# Nanobody mutations against a Nitrospira GspE N-terminal domain-containing protein

Target, a type II secretion system protein GspE N-terminal domain-containing protein from Nitrospira (possibly a single domain): MNDCSDLMSLKAAIRDSQDQGILPADADAGRRFQVLAAEIAVPVLRELRNTLCLEGVTANLLMALDELTPYVGLEVEDPHTTLWIHPSFAAPEVQTSIQGGRYPLYCSVRHLSYRVLTPASLETILVEQLRLVLCPPQPIM

Starting nanobody (VHH): EVQLVESGGGLVQTGDSLRLSCAASGSDLGGYVSAWFRQAPGKQRELVARVFFNNITDYADFAKVRFTISRDTAKQTVYLQMSSLRPEDTAVYYCAVGRNNTDYWGQGTQVTVSS

Here is the predicted structure of the unmutated complex.
């Protein structure tokens, strides 16, 4: 009969498999992410989209609450860039991922613990990721 | 460092299907964007399809209906399933992976589609 240590080890393995997209996330983790997305991530993404559109950069909100790999995000049309926020099930944090721009194989992931997750801390990370992709440093000639 | 080896290319007829495979070693593909590119003689290399670490996929317009990219992280392999092949799909197909500003490329596998 499994003891508490065996169950905790299995739980950790399940969470790792969920973070990798091998197993679906449990219902509590998915519901928790939906609340965080509605209260923090979506409002921040909406403000970023609005700011980009005012500067002439077309961007669209993305909603993909698939049970395996749920996320909310932002798609910039030119250069084609996708930014998304998704939960980690191995640690109490969200991950922010960005891909695209001039480098179609570029992908960067940042981590933000729930302990320090606020609209401001999330915005700071997302702006930094977007700037690196949309406004890369120019070479000094 | 990641090493990539493509396989599954060859000579086929219009309408045929092929499955390309890309075996990865040296690092876990789960932390990378994985992609297939192709290059026909005298043309620029173009993206065919890519899959992100969270299994979100993206396709070139010509590939959206006829091609499927997938990844098996247990086998550390990226696949490109191609169906309804046409002569214009003739090219060297390259597997590639990337993270941050670092890209790794396979040697390429030739796909030739005859009429």

The site lay across target strands bearing Y71, W84, H86, Q99 and C107, and a loop containing P104, L105 and Y106. The nanobody's CDR2 covered the strands, while its V33, F37, A96, D103 and W105 gathered around target L105.

All structures and binding outcomes here came from prediction, not measurement. Numbering is sequential along each chain and follows no antibody scheme. Each mutant was built on and compared with the template, the best design up to that point.

## V33I and F53V

The V33I/F53V mutant was predicted to bind better than the starting nanobody. In CDR1, the longer I33 kept target L105 and C107 and also reached Q99 and Y106. In CDR2, F53 had lain against target H86, S97, C107 and V109; in a shifted pose, V53 met W84 and Q99, with a backbone hydrogen bond to Q99. Neither mutation could be credited alone, and both entered the template.

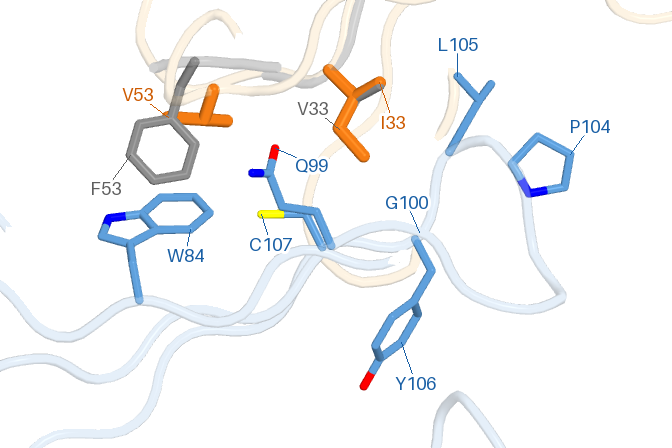
V33I and F53V, with old side chains gray, new ones orange, and target residues including W84, Q99 and L105 blue. The close-ups each come from a single predicted structure, whose polar contacts are dashed; the description keeps to bonds found in a majority of the models.

## R50F and I56L

Together, R50F and I56L were expected to reduce affinity sharply. In CDR2, R50 had hydrogen-bonded to the target backbone at H80 and P104, and I56 had touched target T82. The mutant could not be placed reliably. Phenylalanine cannot donate arginine's hydrogen bonds, a plausible cost, though I56L may have contributed.

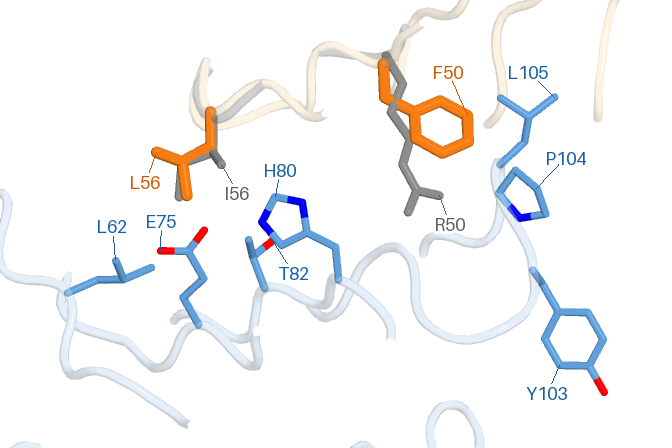
R50F and I56L with target H80, T82 and P104.

## N54Y, N101F and D103F

Combining N54Y, N101F and D103F gave a far poorer predicted binder. Binder N54 had rested on target W84 and hydrogen-bonded to Q99. In CDR3, N101 had grazed target Y106, and D103 had lain against L105. These small polar side chains all became bulky rings, but without a dependable pose the loss could not be traced to any one.

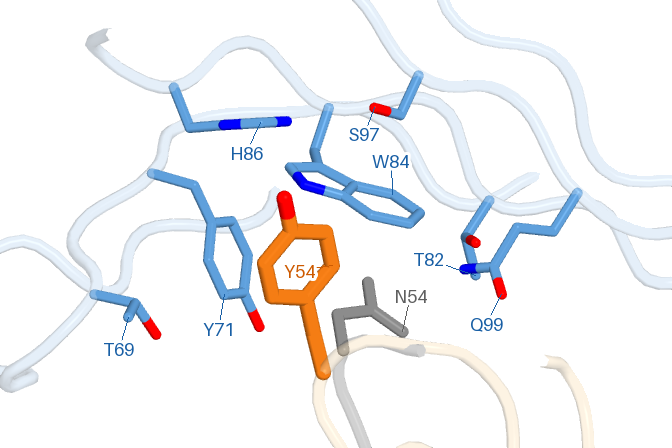
N54Y with target Y71, W84 and Q99.

## F52H

On its own, F52H was expected to reduce affinity. The CDR2 phenylalanine had contacted target H80, T82, Q99 and G100. The smaller, more polar histidine may have filled that spot less well in this template, although its placement was uncertain.

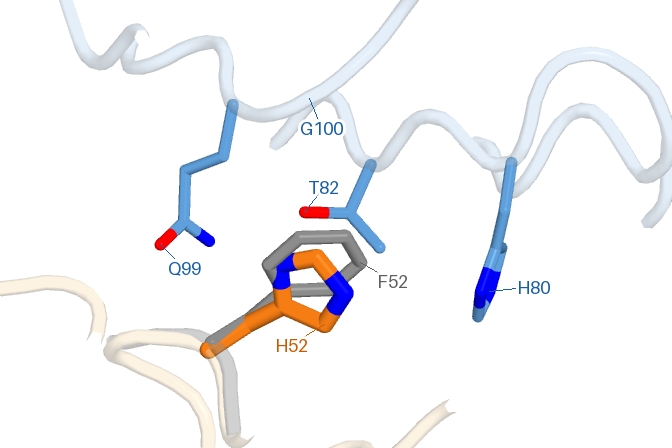
F52H with target H80, T82, Q99 and G100.

## N54Y

The single N54Y mutant was predicted to bind worse. Its new contacts were unresolved, but a tyrosine would probably struggle to keep asparagine's hydrogen bond to target Q99 and fit beside W84 in the existing pose.

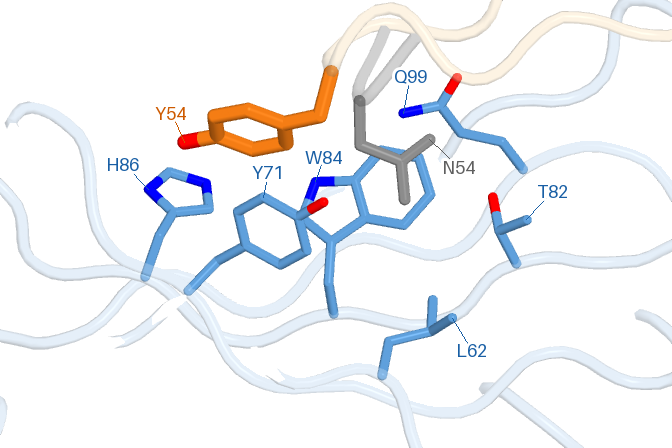
N54Y with target W84, H86 and Q99.

## F52H, N54Y and D103F

Made together, F52H, N54Y and D103F were expected to enhance affinity, and all three joined the template. The pose shifted, bringing binder H52 against target W84 and Q99. Binder Y54 left those residues for target T69 and H86 and hydrogen-bonded to the P70 backbone, while binder I56 settled on target Y71 and W84. Where D103 had met only target L105, F103 also contacted target Y103, Y106 and P139 and formed a main-chain hydrogen bond with I140. In exchange, binder V53 lost target W84 and Q99, and R50 lost its bond to target H80.

A phenyl ring plausibly suited the nonpolar patch around target L105 better than a carboxylate, but D103F was never tested alone. Since F52H and N54Y had each been unfavorable singly, their value appeared to depend on the combination and its new pose.

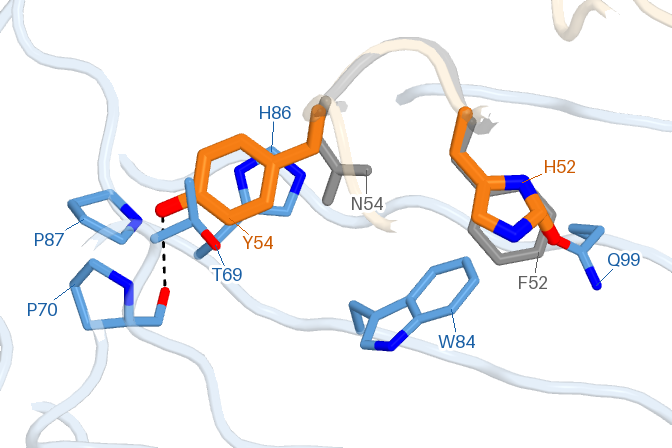
F52H and N54Y with target T69, P70, W84, H86 and Q99.

## Y54N and N100P

With Y54N and N100P, the nanobody was predicted to bind much worse, and no credible pose emerged. The reversion removed the ring that had reached target T69, P70 and H86. In CDR3, N100 had shared a main-chain hydrogen bond with target C107. Proline restricts the backbone and lacks an amide hydrogen, so it may have disrupted that pairing.

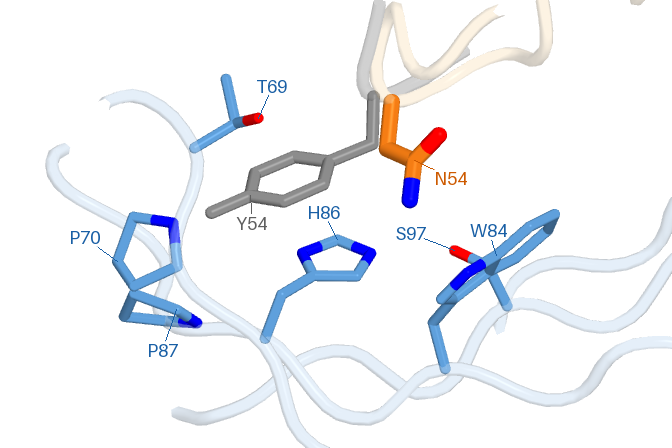
Y54N with target T69, P70 and H86.

## I33T and I56T

A large reduction in affinity was expected from I33T with I56T. Binder I33 had contacted target Q99, L105 and C107, and I56 had leaned on the target's Y71 and W84 rings. Threonine keeps the branching but is shorter and polar, which probably weakened nonpolar packing at one or both sites. The mutant's own contacts remained uncertain.

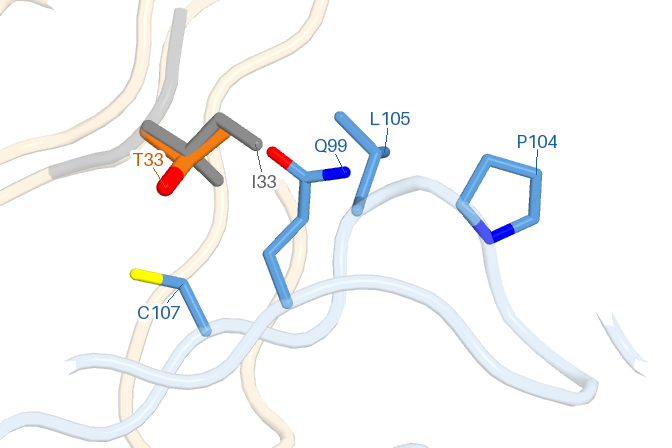
I33T with target Q99, L105 and C107.

## Y54I and F103I

The Y54I/F103I mutant was a much poorer predicted binder, with no trustworthy pose. Isoleucine lacks a hydroxyl to offer the target P70 backbone, and it may have been too short to span target Y103, L105, Y106 and P139 as binder F103 had. Hydrophobicity alone seemed insufficient at one or both positions.

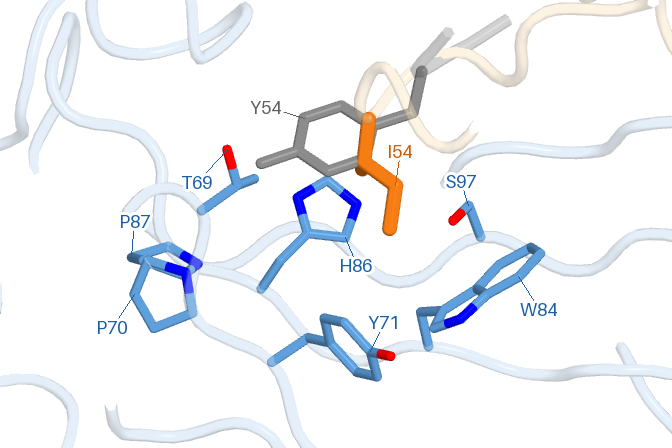
Y54I with target T69, P70 and H86.

## Y54M and I56Q

Pairing Y54M with I56Q was expected to reduce affinity greatly. Methionine offered neither the ring nor the hydroxyl that Y54 had presented to target T69, P70 and H86. Glutamine put a polar amide where I56 had met target Y71 and W84. Either could have mattered, and the modelled complex was too uncertain to say which.

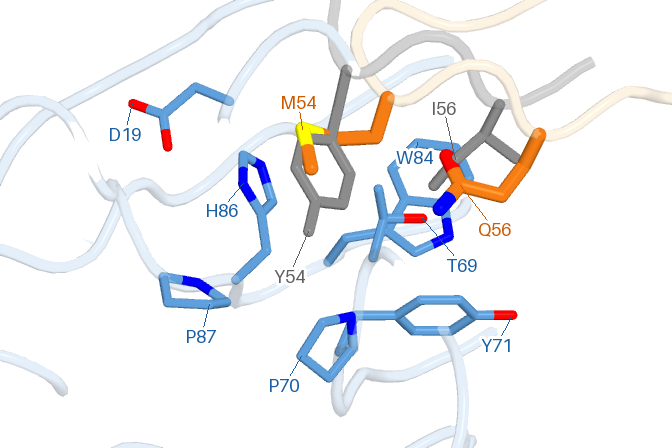
Y54M and I56Q with target T69, Y71, W84 and H86.

## V53M

V53M alone produced a far poorer predicted binder. In this template, V53 had touched only target C107, and the methionine mutant could not be positioned with confidence. That limited contact did not explain so large a loss.

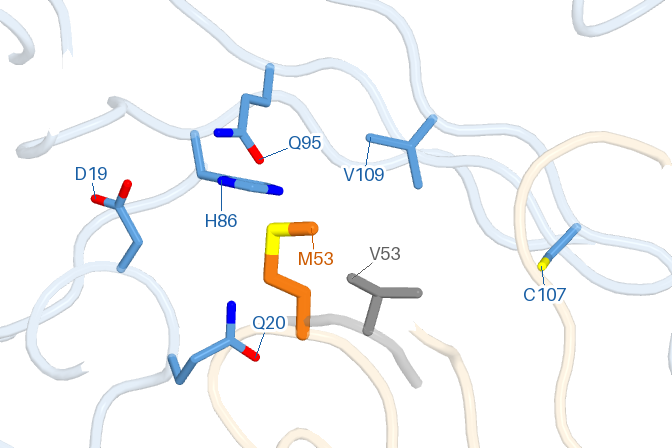
V53M with target H86, C107 and V109.

## I56V and A96F

The mutant carrying I56V and A96F was predicted to bind far worse. Valine shortened the side chain facing target Y71 and W84. At the base of CDR3, A96 had sat against target L105, where a phenyl ring might have crowded the surrounding binder residues. No reliable structure was available to check either idea.

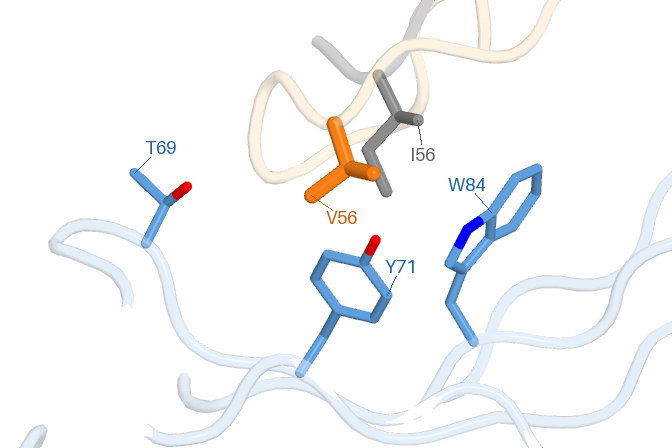
I56V with target T69, Y71 and W84.

## I33L

I33L was expected to enhance affinity and was carried into the template. Leucine touched the same target residues as isoleucine, Q99, L105 and C107, while binder D58 gained a hydrogen bond to target Q99. Moving the branch point farther from the backbone may have improved the fit without adding bulk.

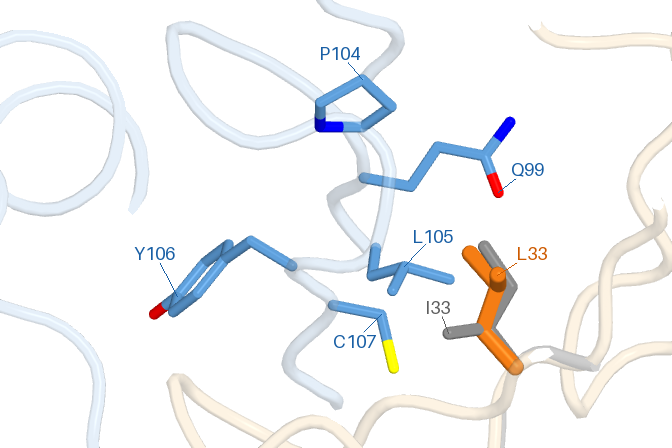
I33L with target Q99, L105 and C107.

## A35L and N55D

Predicted affinity fell steeply with A35L and N55D, and the pose became uncertain. Binder A35 had only brushed target L105, but there may have been no room for leucine. In CDR2, N55 had contacted target Q20 and hydrogen-bonded to its backbone. If the amide was the donor, aspartate could not have replaced it.

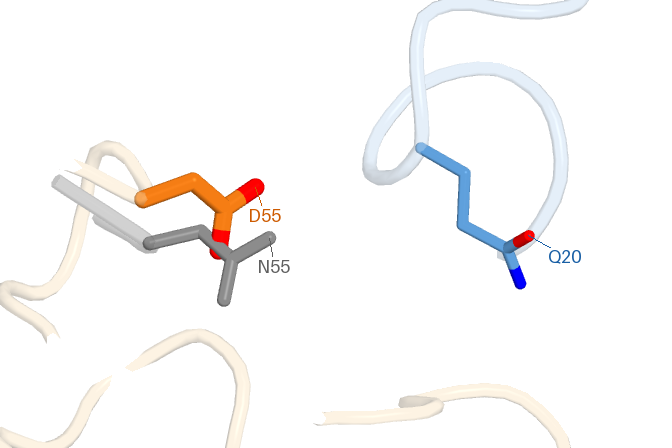
N55D with target Q20.

## G30S, V53M and T102Y

G30S, V53M and T102Y together left predicted affinity about unchanged, so the template was retained. Neither G30 nor V53 had held a steady target contact in it. Now S30 grazed target Q20 and M53 reached C107 and V109, while Y102 in CDR3 rested on target I140, which T102 had only skimmed. Losses elsewhere may have offset these gains: binder H52 and D58 let go of target Q99, and N55 stopped packing against target Q20.

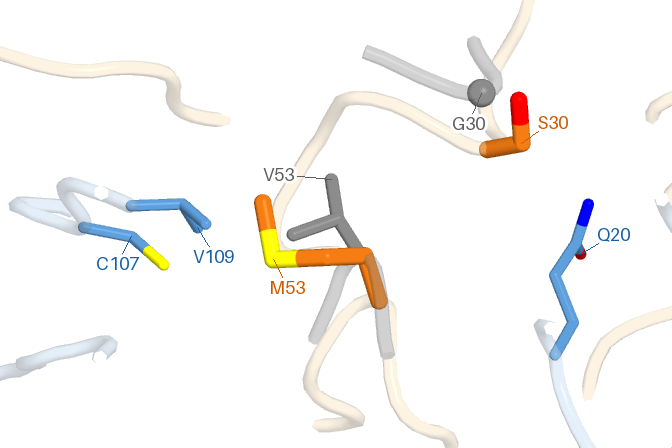
G30S and V53M with target Q20, C107 and V109.

## R50E, D58E and F103Y

The R50E/D58E/F103Y mutant was predicted to bind much worse. R50E reversed the charge of a side chain that had touched target Q99 and hydrogen-bonded to the P104 backbone. D58E lengthened another partner of Q99, and F103Y added a hydroxyl to the ring lying among target L105, Y106 and P139. Losing arginine's hydrogen bond was a plausible cause, but the mutations were not separated and the pose was unresolved.

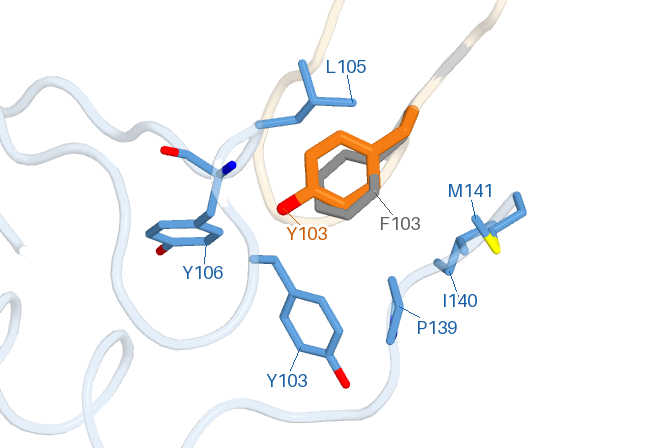
Binder F103Y with target Y103, L105, Y106 and P139.

## H52V and V97F

Introducing H52V and V97F made a far poorer predicted binder that lacked a convincing pose. Binder H52 had contacted target W84, Q99 and C107, a span probably beyond valine. In CDR3, V97 had made only glancing contact with target L105, and the larger phenylalanine may have disturbed the loop.

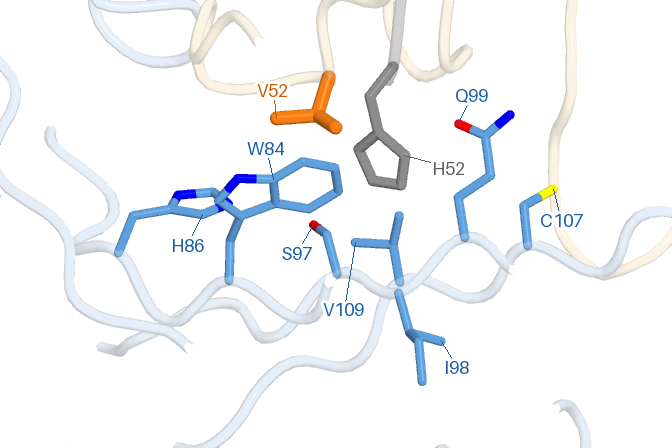
H52V with target W84, Q99 and C107.

## V53M and T102Y

The V53M/T102Y mutant was predicted to bind better and became the template. Binder M53 reached target C107 and V109, where valine had made no steady contact, and Y102 turned a marginal contact with target I140 into fuller packing. Binder H52 again lost target Q99, but the N55 and D58 contacts were not lost this time.

Only G30S distinguished the earlier triple mutant from this one, suggesting that serine had cancelled the benefit. V53M had been strongly unfavorable alongside I33 and T102, so methionine apparently needed L33, Y102 or both.

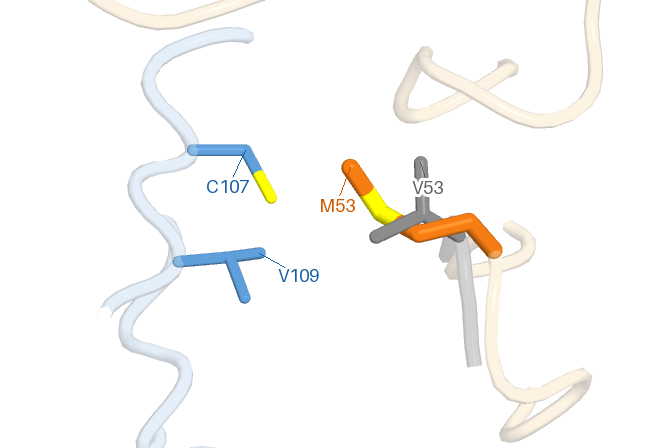
V53M with target C107 and V109.

## V33L, F52H, F53M, N54Y, T102Y and D103F

The best design overall carried these six mutations and was predicted to bind far better than the starting nanobody. Its interface was modelled with moderate confidence.

Final nanobody: EVQLVESGGGLVQTGDSLRLSCAASGSDLGGYLSAWFRQAPGKQRELVARVHMYNITDYADFAKVRFTISRDTAKQTVYLQMSSLRPEDTAVYYCAVGRNNYFYWGQGTQVTVSS

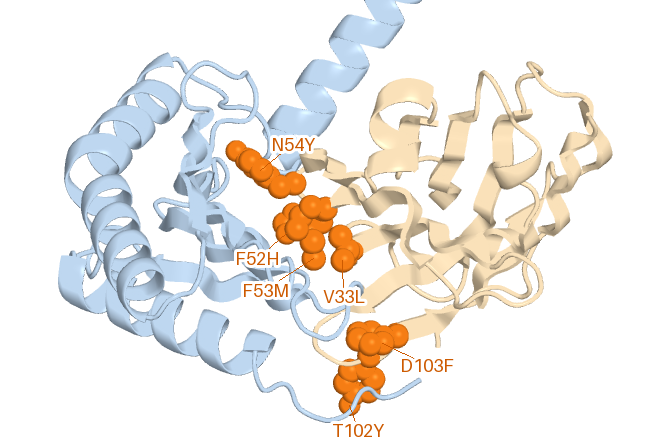
The whole final complex, with the target pale blue, the binder pale orange and side chains that differ from the start as orange spheres.

## What this target wants from a binder

The predictions favored a nonpolar enclosure for target L105, formed by binder L33, F37, A96, F103 and W105. Leucine was preferred to isoleucine at position 33. Aromatic residues at binder 102 and 103 extended the interface onto target P139, I140 and M141, supported by main-chain hydrogen bonds from N100 to target C107 and from N101 and F103 to target I140.

In CDR2, the favored arrangement had arginine at 50 to hydrogen-bond with target H80 and the P104 backbone, histidine at 52 against W84 and S97, and methionine at 53 over C107 and V109. Tyrosine at 54 reached target T69, P70 and H86, and isoleucine at 56 covered Y71 and W84. H52, M53 and Y54 were favored only in combination, each having lowered predicted affinity when introduced alone.

The predictions disfavored mutants that replaced binder R50, made 33 or 56 polar, took the ring from Y54 or F103, put proline at 100, or added bulk at 35, 96 or 97. These mutations all came with others, so each is a caution whose individual cost remains unknown.